The target is a bacterial toxin of the RelE/ParE family, part of a type II toxin-antitoxin system. Its binding site consisted of a strand near the N-terminus, the helices that follow it, and a neighbouring stretch of sheet and loop.

Target sequence: MAYQITIRKRAVKILEDINEPFYSKIKKAVYSLADNPRPTGYKKLKGRNGYRIRVSNYRIIYEVFDDVLLVDVITLGHRKDIY

Starting minibinder, 94 residues: MFEVEFKPKTNMLLVEVLEPGVDYVALYDVPKLNYSDKDIKERKNFIKKEFEKAKKKLEKKKGKVDSIKDFEKIFLAAKKPVEKKLEEIVKRNQ

Computed backbone of the complex, before any changes:
């Protein structure tokens, strides 16, 4: 059963400012979390709730709520700027 | 209670909860096509109706809907009918 994706309003704004070719790659990765919220290369975050995946030099930070089949994208950004 | 917005740069369809303190939106991927005005309106109206229906059903069951967990249940309940309607509209515009 596919997961519902939610995304934080701030993360939408960050995604809107990312130029190609990274924008399309990141968007595809976010949508793919609906079918598999723990894809190859995912990692559980240390010291906070959630997971991250990498797309080039970008990280996508998200939480998974398996009980309600929901993935919430918290933030995303260049690895130097995230945190 | 719910607002449906299409973001053309991100090619994302967003369903926003118009409630203070809710800072996330439901996200639906839609292909970039030349959708007719009729289909854009049908999409918006159908999605709003489905989310309001899910909210009313939950209200009937538990009373006031005001928590993050409540909205998560609403998003889940609306997901399949919304996705099915989106698929219909996409096919009509291909």
């Amino acid at each position: 059963m596919a997961y519902q994706i939610t995304i934080r309003k701030r993360a939408v704004k960050i995604l809107e400012d990312i130029n190609e070719p990274f924008y399309s790659k990141i968007k595809k990765a976010v949508y793919s979390l609906a079918d598999n919220p723990r894809p190859t290369g995912y990692k559980k975050l240390k010291g906070r709730n959630g997971y991250r995946i990498r797309v080039s030099n970008y990280r996508i930070i998200y939480e998974v709520f398996d009980d309600v089949l929901l993935v919430d994208v918290i933030t995303l950004g260049h690895r130097k700027d995230i945190y | 209670m719910f607002e449906v917005e299409f973001k053309p740069k991100t090619n994302m369809l967003l369903v926003e909860v118009l409630e203070p303190g809710v800072d996330y939106v439901a996200l639906y991927d839609v292909p970039k096509l030349n959708y007719s005005d009729k289909d854009i309106k049908e999409r918006k109206n159908f999605i709003k109706k489905e989310f309001e229906k899910a909210k009313k059903k939950l209200e009937k069951k538990k009373g006031k809907v005001d928590s993050i967990k409540d909205f998560e249940k609403i998003f889940l309940a609306a997901k399949k009918p919304v996705e099915k309607k989106l698929e219909e509209i996409v096919k009509r515009n291909q």

All structures and binding outcomes here came from prediction, and none was measured.

In the starting model, binder D23, V25 and L27, in and just before the third strand, paired backbone to backbone with target K9, I7 and I5. On one side, binder loop residue T10 met the target's helices. On the other, the binder's second helix lay across target Q4, T6, V68 and L70. Each mutant was compared with its parent, the best design up to that point.

Mutant 1 combined M12T, D29V and L76V. Binder M12, on the second strand, had grazed target V12, L15 and Y31, while third-strand D29 rested against target Y31 and helical L76 against target V68. The mutant scored below the parent. It could not be placed reliably on the target, so the loss could not be traced to any one contact.

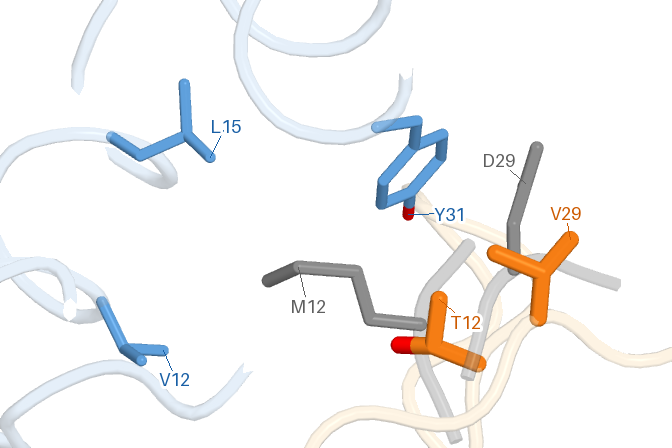
M12T and D29V near target V12, L15 and Y31, with old side chains in gray, new ones in orange and target residues in blue. These views use one predicted model apiece and draw its polar contacts as dashes; a bond that most other predictions lack is treated as absent in the text.

Mutant 2 carried F75I alone, in the second helix, where the phenylalanine had leaned on target T6. Predicted affinity was higher, and this became the parent. The isoleucine touched both target Q4 and T6, and binder L76 also reached Q4, although binder Y28 lost its hydrogen bond to that residue. The smaller, branched side chain probably let the helix settle better against the target strand.

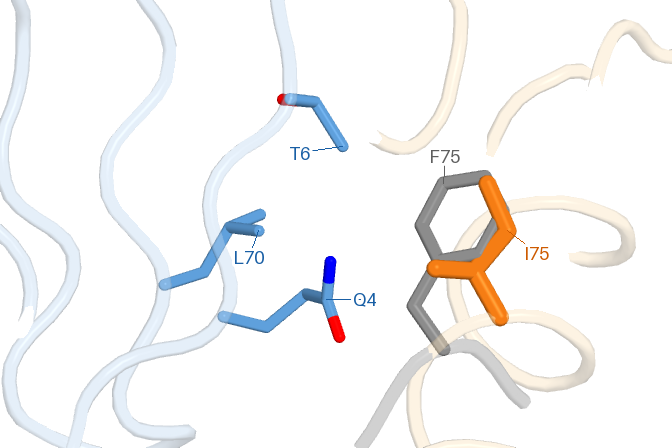
F75I beside target Q4, T6 and L70.

Mutant 3 introduced M12R, I75M and K79V. Binder M12 had contacted target L15 and K27, and I75 had covered target Q4 and T6. Binder K79, a helical turn further on, had hydrogen-bonded to the backbone of target A2 while lying along Y3 and Q4. The mutant came out far behind in the prediction, with no dependable binding geometry. A charge beside target L15 and the loss of the lysine's reach were both plausible causes.

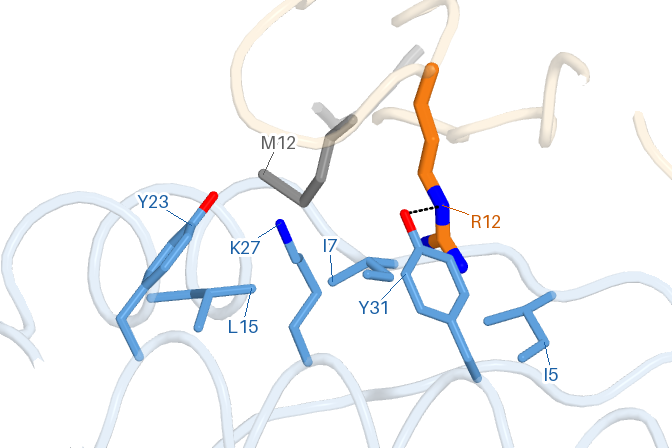
M12R among target I7, L15, Y23, K27 and Y31.

Mutant 4 enlarged three side chains through T10Y, M12W and D23E. Binder T10 had touched target Y23 and made a backbone hydrogen bond with K27, and binder M12 had sat against target L15 and K27. The binder's loop residue D23 had formed a salt bridge with target R8 besides its backbone pairing. Together the mutations were expected to reduce affinity. No clear pose emerged, perhaps because two large rings crowded the target's helices.

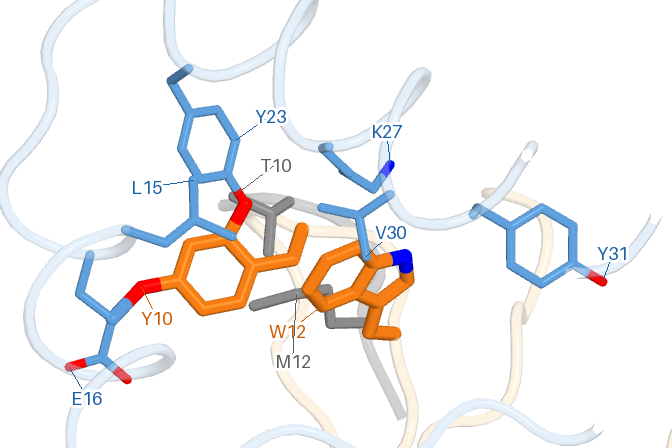
T10Y and M12W facing target L15, E16, Y23 and K27.

Mutant 5 was K79Y, replacing the helix lysine that met target A2, Y3 and Q4. This was predicted to destabilize the complex severely, and the binder's placement became uncertain. A flexible chain ending in an amine seemed to suit the target's N-terminal backbone in a way that a rigid ring could not reproduce.

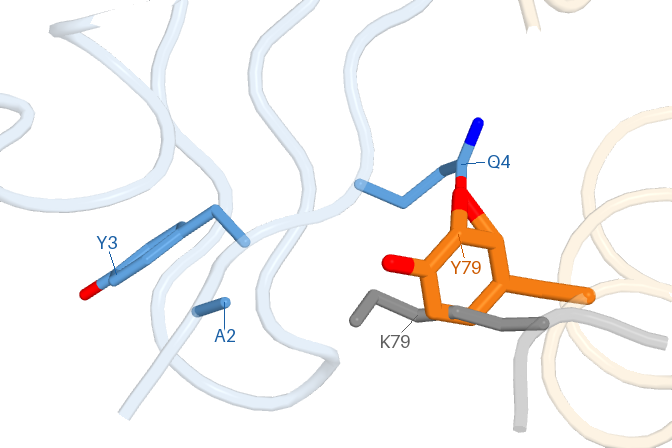
K79Y next to target A2, Y3 and Q4.

In mutant 6, Y28F removed the hydroxyl from a third-strand residue lying against target Q4. Predicted affinity was lower, and the model gave no trustworthy pose. The hydroxyl apparently mattered, but the contacts did not show why, since its residue no longer hydrogen-bonded to Q4 in the parent.

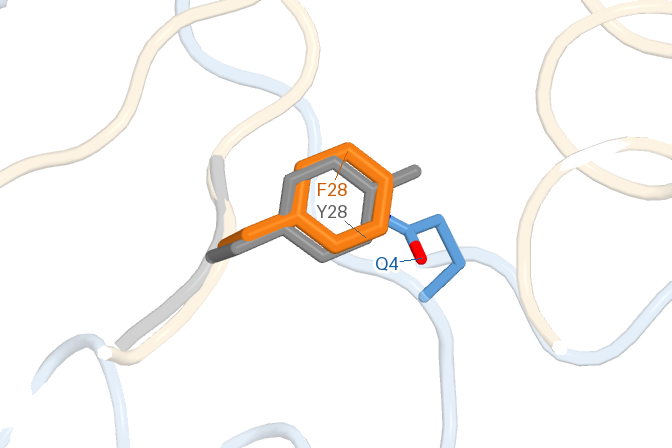
Y28F beside target Q4.

Mutant 7, E72D, shortened a second-helix side chain that had rested on target L70. It scored below the parent. The aspartate kept the charge but made no consistent contact with the target. A carboxylate held close to the backbone may have been a poor neighbour for this nonpolar patch.

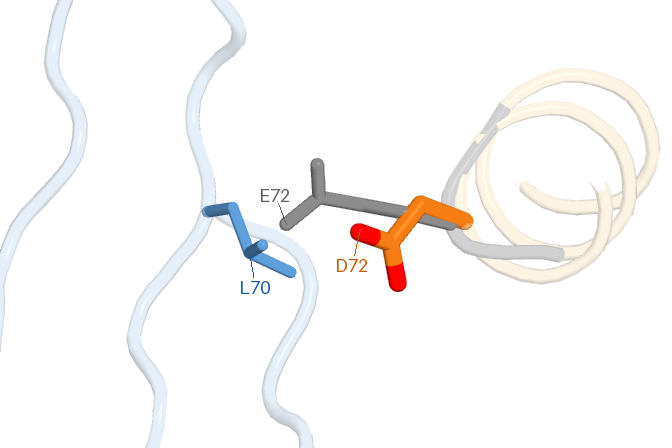
E72D near target L70.

Mutant 8 brought together K9R, Y24A and A26E. On the binder's third strand, Y24 had lain against target T6 and R8, and A26 had skimmed target Q4, I5 and T6. The binder's loop residue K9 had only brushed target E16 and I18. Predicted affinity fell steeply, and no reliable complex was obtained. A new charge beside the paired strands or the stripping of the tyrosine could have contributed, but neither was tested alone.

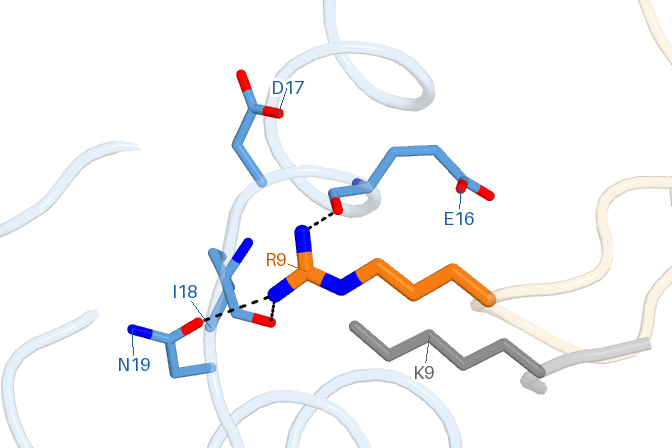
Binder K9R near target E16, D17, I18 and N19.

Mutant 9 carried N11Y, D23E and L27F. Binder N11, on the second strand, had been marginally in touch with target K27 and Y31, and binder D23 had held target R8 and K9. Binder L27 had paired with target I5 and nestled among I5, I7 and Y31. The mutant scored far below the parent and had no convincing pose. One possible reason was that the space around the leucine could not take added aromatic bulk.

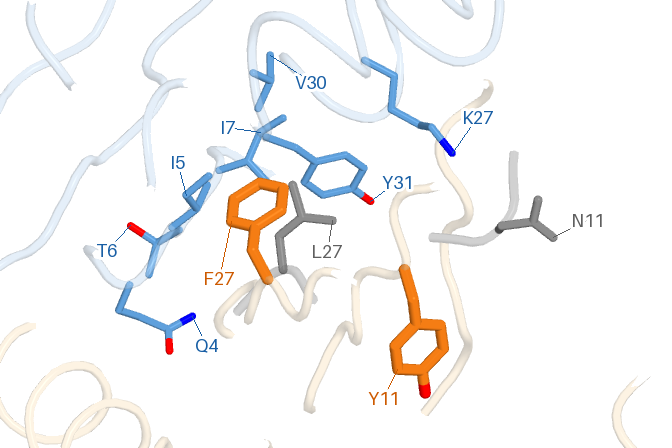
L27F and N11Y, laid onto the parent's pose, with target I5, I7, K27 and Y31.

Mutant 10 combined K7R, Y24H and V25L. Binder K7, on the first strand, had formed a salt bridge with target E16, and binder Y24 had covered target T6 and R8. Binder V25 had paired with target I7 and touched K9. The mutant came out ahead in the prediction, and all three mutations were carried forward. The arginine kept the salt bridge, the histidine hydrogen-bonded to target R8 and D72, and the leucine added side-chain contact with target I7. Binder L14 also reached target V12. Better polar pairing and fuller packing may both have helped.

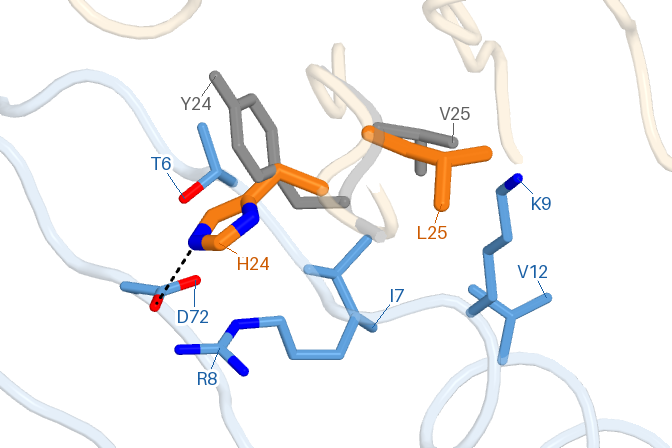
V25L and Y24H with target I7, R8, K9 and D72.

Mutant 11 introduced T10N, H24E and N34K. Binder T10 had engaged target E16, Y23 and K27, and binder H24 had bonded to target R8 and D72. The binder's loop residue N34 had no lasting contact. The set was expected to reduce affinity sharply, and the binding mode was unresolved. Repulsion between the new glutamate and target D72 was a reasonable suspect, as was disturbance of the loop at position 10.

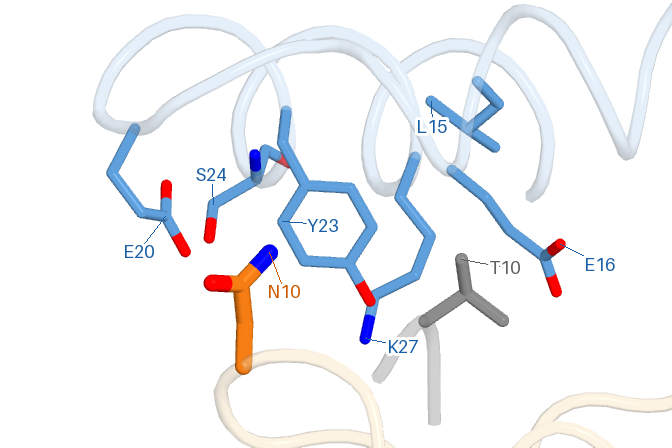
T10N, laid onto the parent's pose, near target E16, Y23 and K27.

Mutant 12 was L76R alone, at a helix position that had contacted target Q4, V68 and L70. Predicted affinity was much lower. The arginine exchanged those contacts for a hydrogen bond to the backbone of target V68, and the side chain of binder L25 came away from target I7. In this background, the new bond apparently did not repay the lost packing.

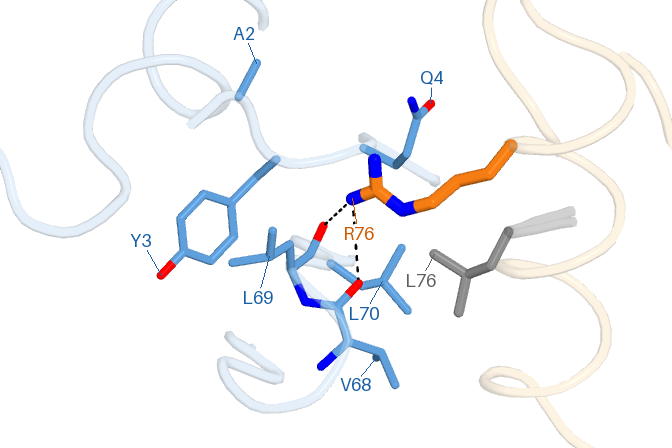
L76R among target Q4, V68, L69 and L70.

Mutant 13 joined L76R to the reversions R7K and L25V. In the parent, binder R7 had bridged to target E16, L25 had touched target I7 and K9, and L76 had met target Q4, V68 and L70. The mutant scored far below the parent. Binder K7 retained the salt bridge, V25 stayed paired with target I7, and R76 bonded to the backbone of target V68 and L69. Although salt bridges formed elsewhere, binder D23 lost its bridge to target R8 and binder L27 its pairing with target I5, suggesting that the shared sheet had frayed.

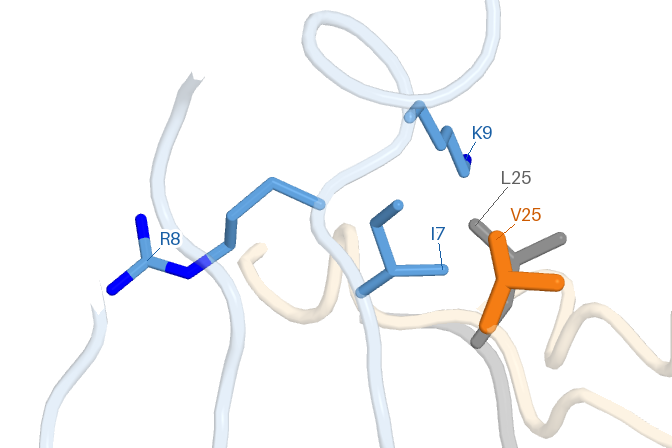
L25V beside target I7, R8 and K9.

Mutant 14 combined H24S, L25V and L76R, replacing the same two leucines along with the histidine that had bonded to target R8 and D72. It was predicted to stabilize the complex and became the parent. The binder shifted, with S24 bonding to target D72 and R76 lying along target Q4 while bonding to the backbone of L69. Binder K9 and D29 gained salt bridges to target D17 and K27, and binder T10 traded its backbone bonds for a hydrogen bond to target E16. Both earlier R76 mutants had kept H24, so the smaller serine may have allowed a pose that suited the arginine, though H24S was never isolated.

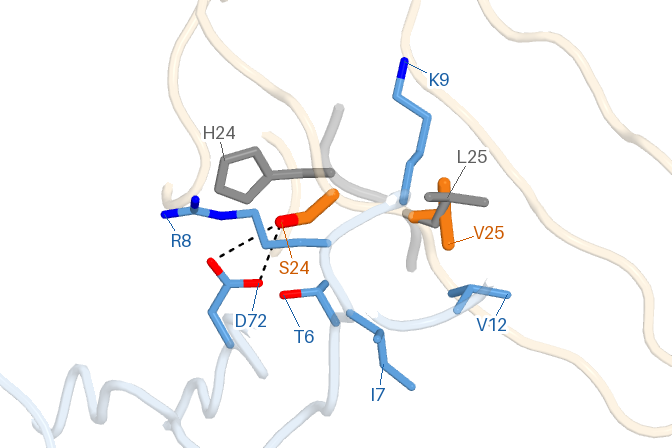
L25V and H24S with target I7, R8, K9 and D72.

Mutant 15 carried D23E, K69R and R76V. Binder D23 had paired with target K9. In the second helix, K69 had lain over target F65 and V68 and bridged to D67, while binder R76 had held target Q4 and L69. The prediction put this mutant far behind. Binder E23 gained a salt bridge to target R8, but R69 kept only its bridge, and V76 touched only target L70. Binder I68 also left target L70, so a loosened helix probably outweighed the gains.

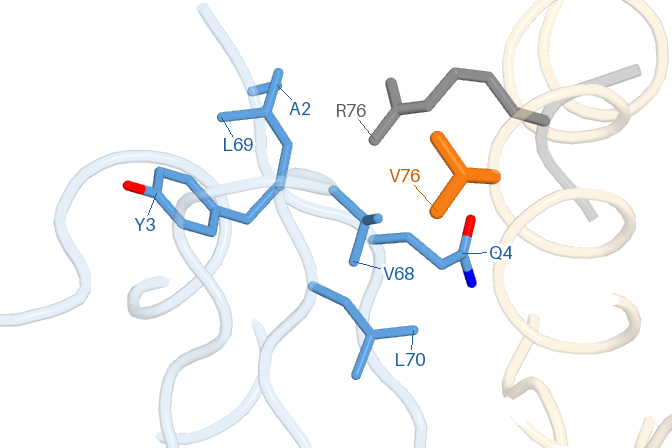
R76V near target Q4, V68, L69 and L70.

Mutant 16 introduced L14S, V25S and R76I. Binder L14, on the second strand, had touched target V12, V25 had met target I7 and K9, and R76 had engaged target Q4 and L69. Predicted affinity was far lower, with no well-defined pose. The serines likely thinned the nonpolar centre of the interface, and an isoleucine side chain could not replace the arginine's hydrogen bond.

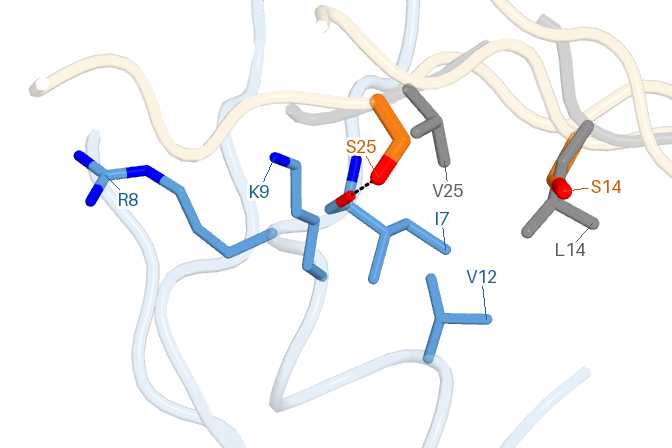
V25S and L14S facing target I7, R8, K9 and V12.

Mutant 17 was D29W, at a third-strand aspartate that had formed a salt bridge with target K27 and a hydrogen bond with Y31. It scored below the parent. The tryptophan lay against both residues and hydrogen-bonded to target Y23, while binder R76 lost contact with target Q4. The larger surface seemed not to make up for the lost charge pairing.

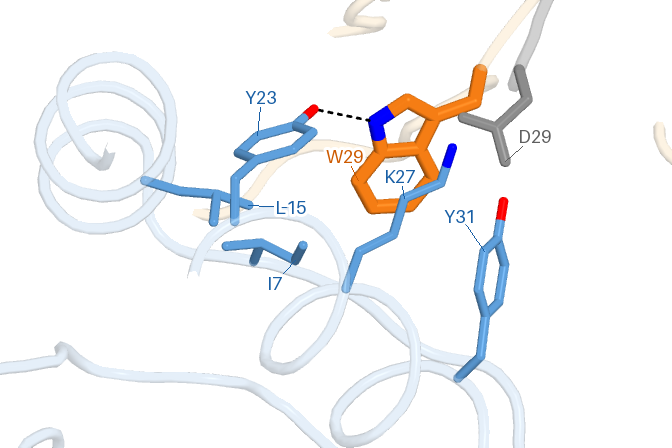
D29W among target Y23, K27 and Y31.

Mutant 18, E72G, removed a helix side chain that by then contacted target Q4, V68 and L70. The mutation was expected to enhance affinity and was kept. The glycine hardly reached the target, but binder I68 gained contact with target T6 and binder R76 with target L69, while binder D29 lost some contact with target Y31. Removing the acid altogether may have let the helix seat more closely, whereas E72D, in an earlier parent, had kept the charge without the contact.

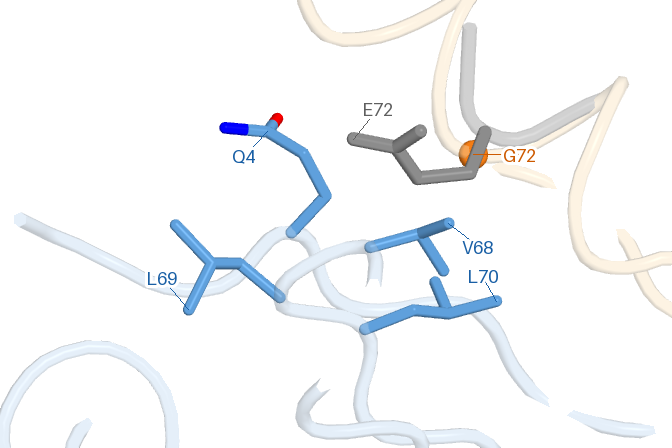
E72G beside target Q4, V68, L69 and L70.

Mutant 18 was the best design overall. It scored far above the start, had a confidently predicted interface, and differed from the start by K7R, Y24S, E72G, F75I and L76R.

Final sequence: MFEVEFRPKTNMLLVEVLEPGVDSVALYDVPKLNYSDKDIKERKNFIKKEFEKAKKKLEKKKGKVDSIKDFGKIIRAAKKPVEKKLEEIVKRNQ

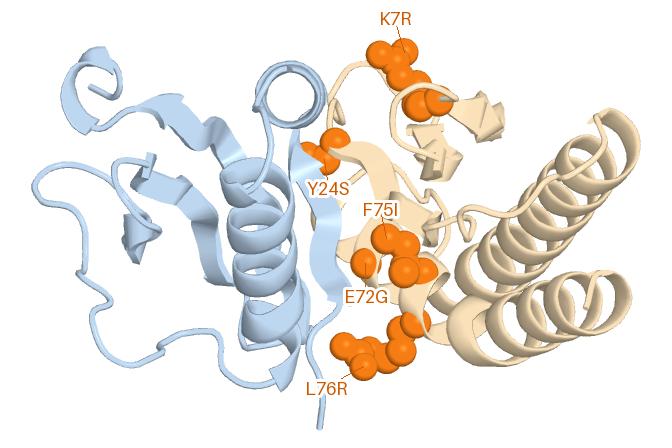
The final complex, with the target in pale blue, the binder in pale orange and the side chains that differ from the start as orange spheres.

Taken together, the predictions favored a binder that extended the target's sheet, with D23 and V25 paired to the backbone of target K9 and I7. Aliphatic side chains at binder positions 14, 25 and 27 covered target V12, K9 and I7, and serine or histidine at 24 supplied a hydrogen bond to target D72. Complementary charges surrounded this centre: basic binder residues at 7, 9 and 69 faced target E16, D17 and D67, and acidic ones at 16 and 29 faced target K9 and K27. Binder T10 held target E16 and Y23.

Along the second helix, the predictions favored glycine at 72, isoleucine at 75 and lysine at 79, with I68 resting on the target's sheet. Arginine at 76 could reach the target's backbone, but came out ahead only in the shifted pose, alongside S24 and V25. The single mutations to avoid were K79Y, Y28F, E72D, D29W and an unaccompanied L76R. Aromatic bulk at binder positions 10 to 12 or 27, acids at 24 or 26, and serines at 14 and 25 were also disfavored, with less certainty because they appeared only in combinations.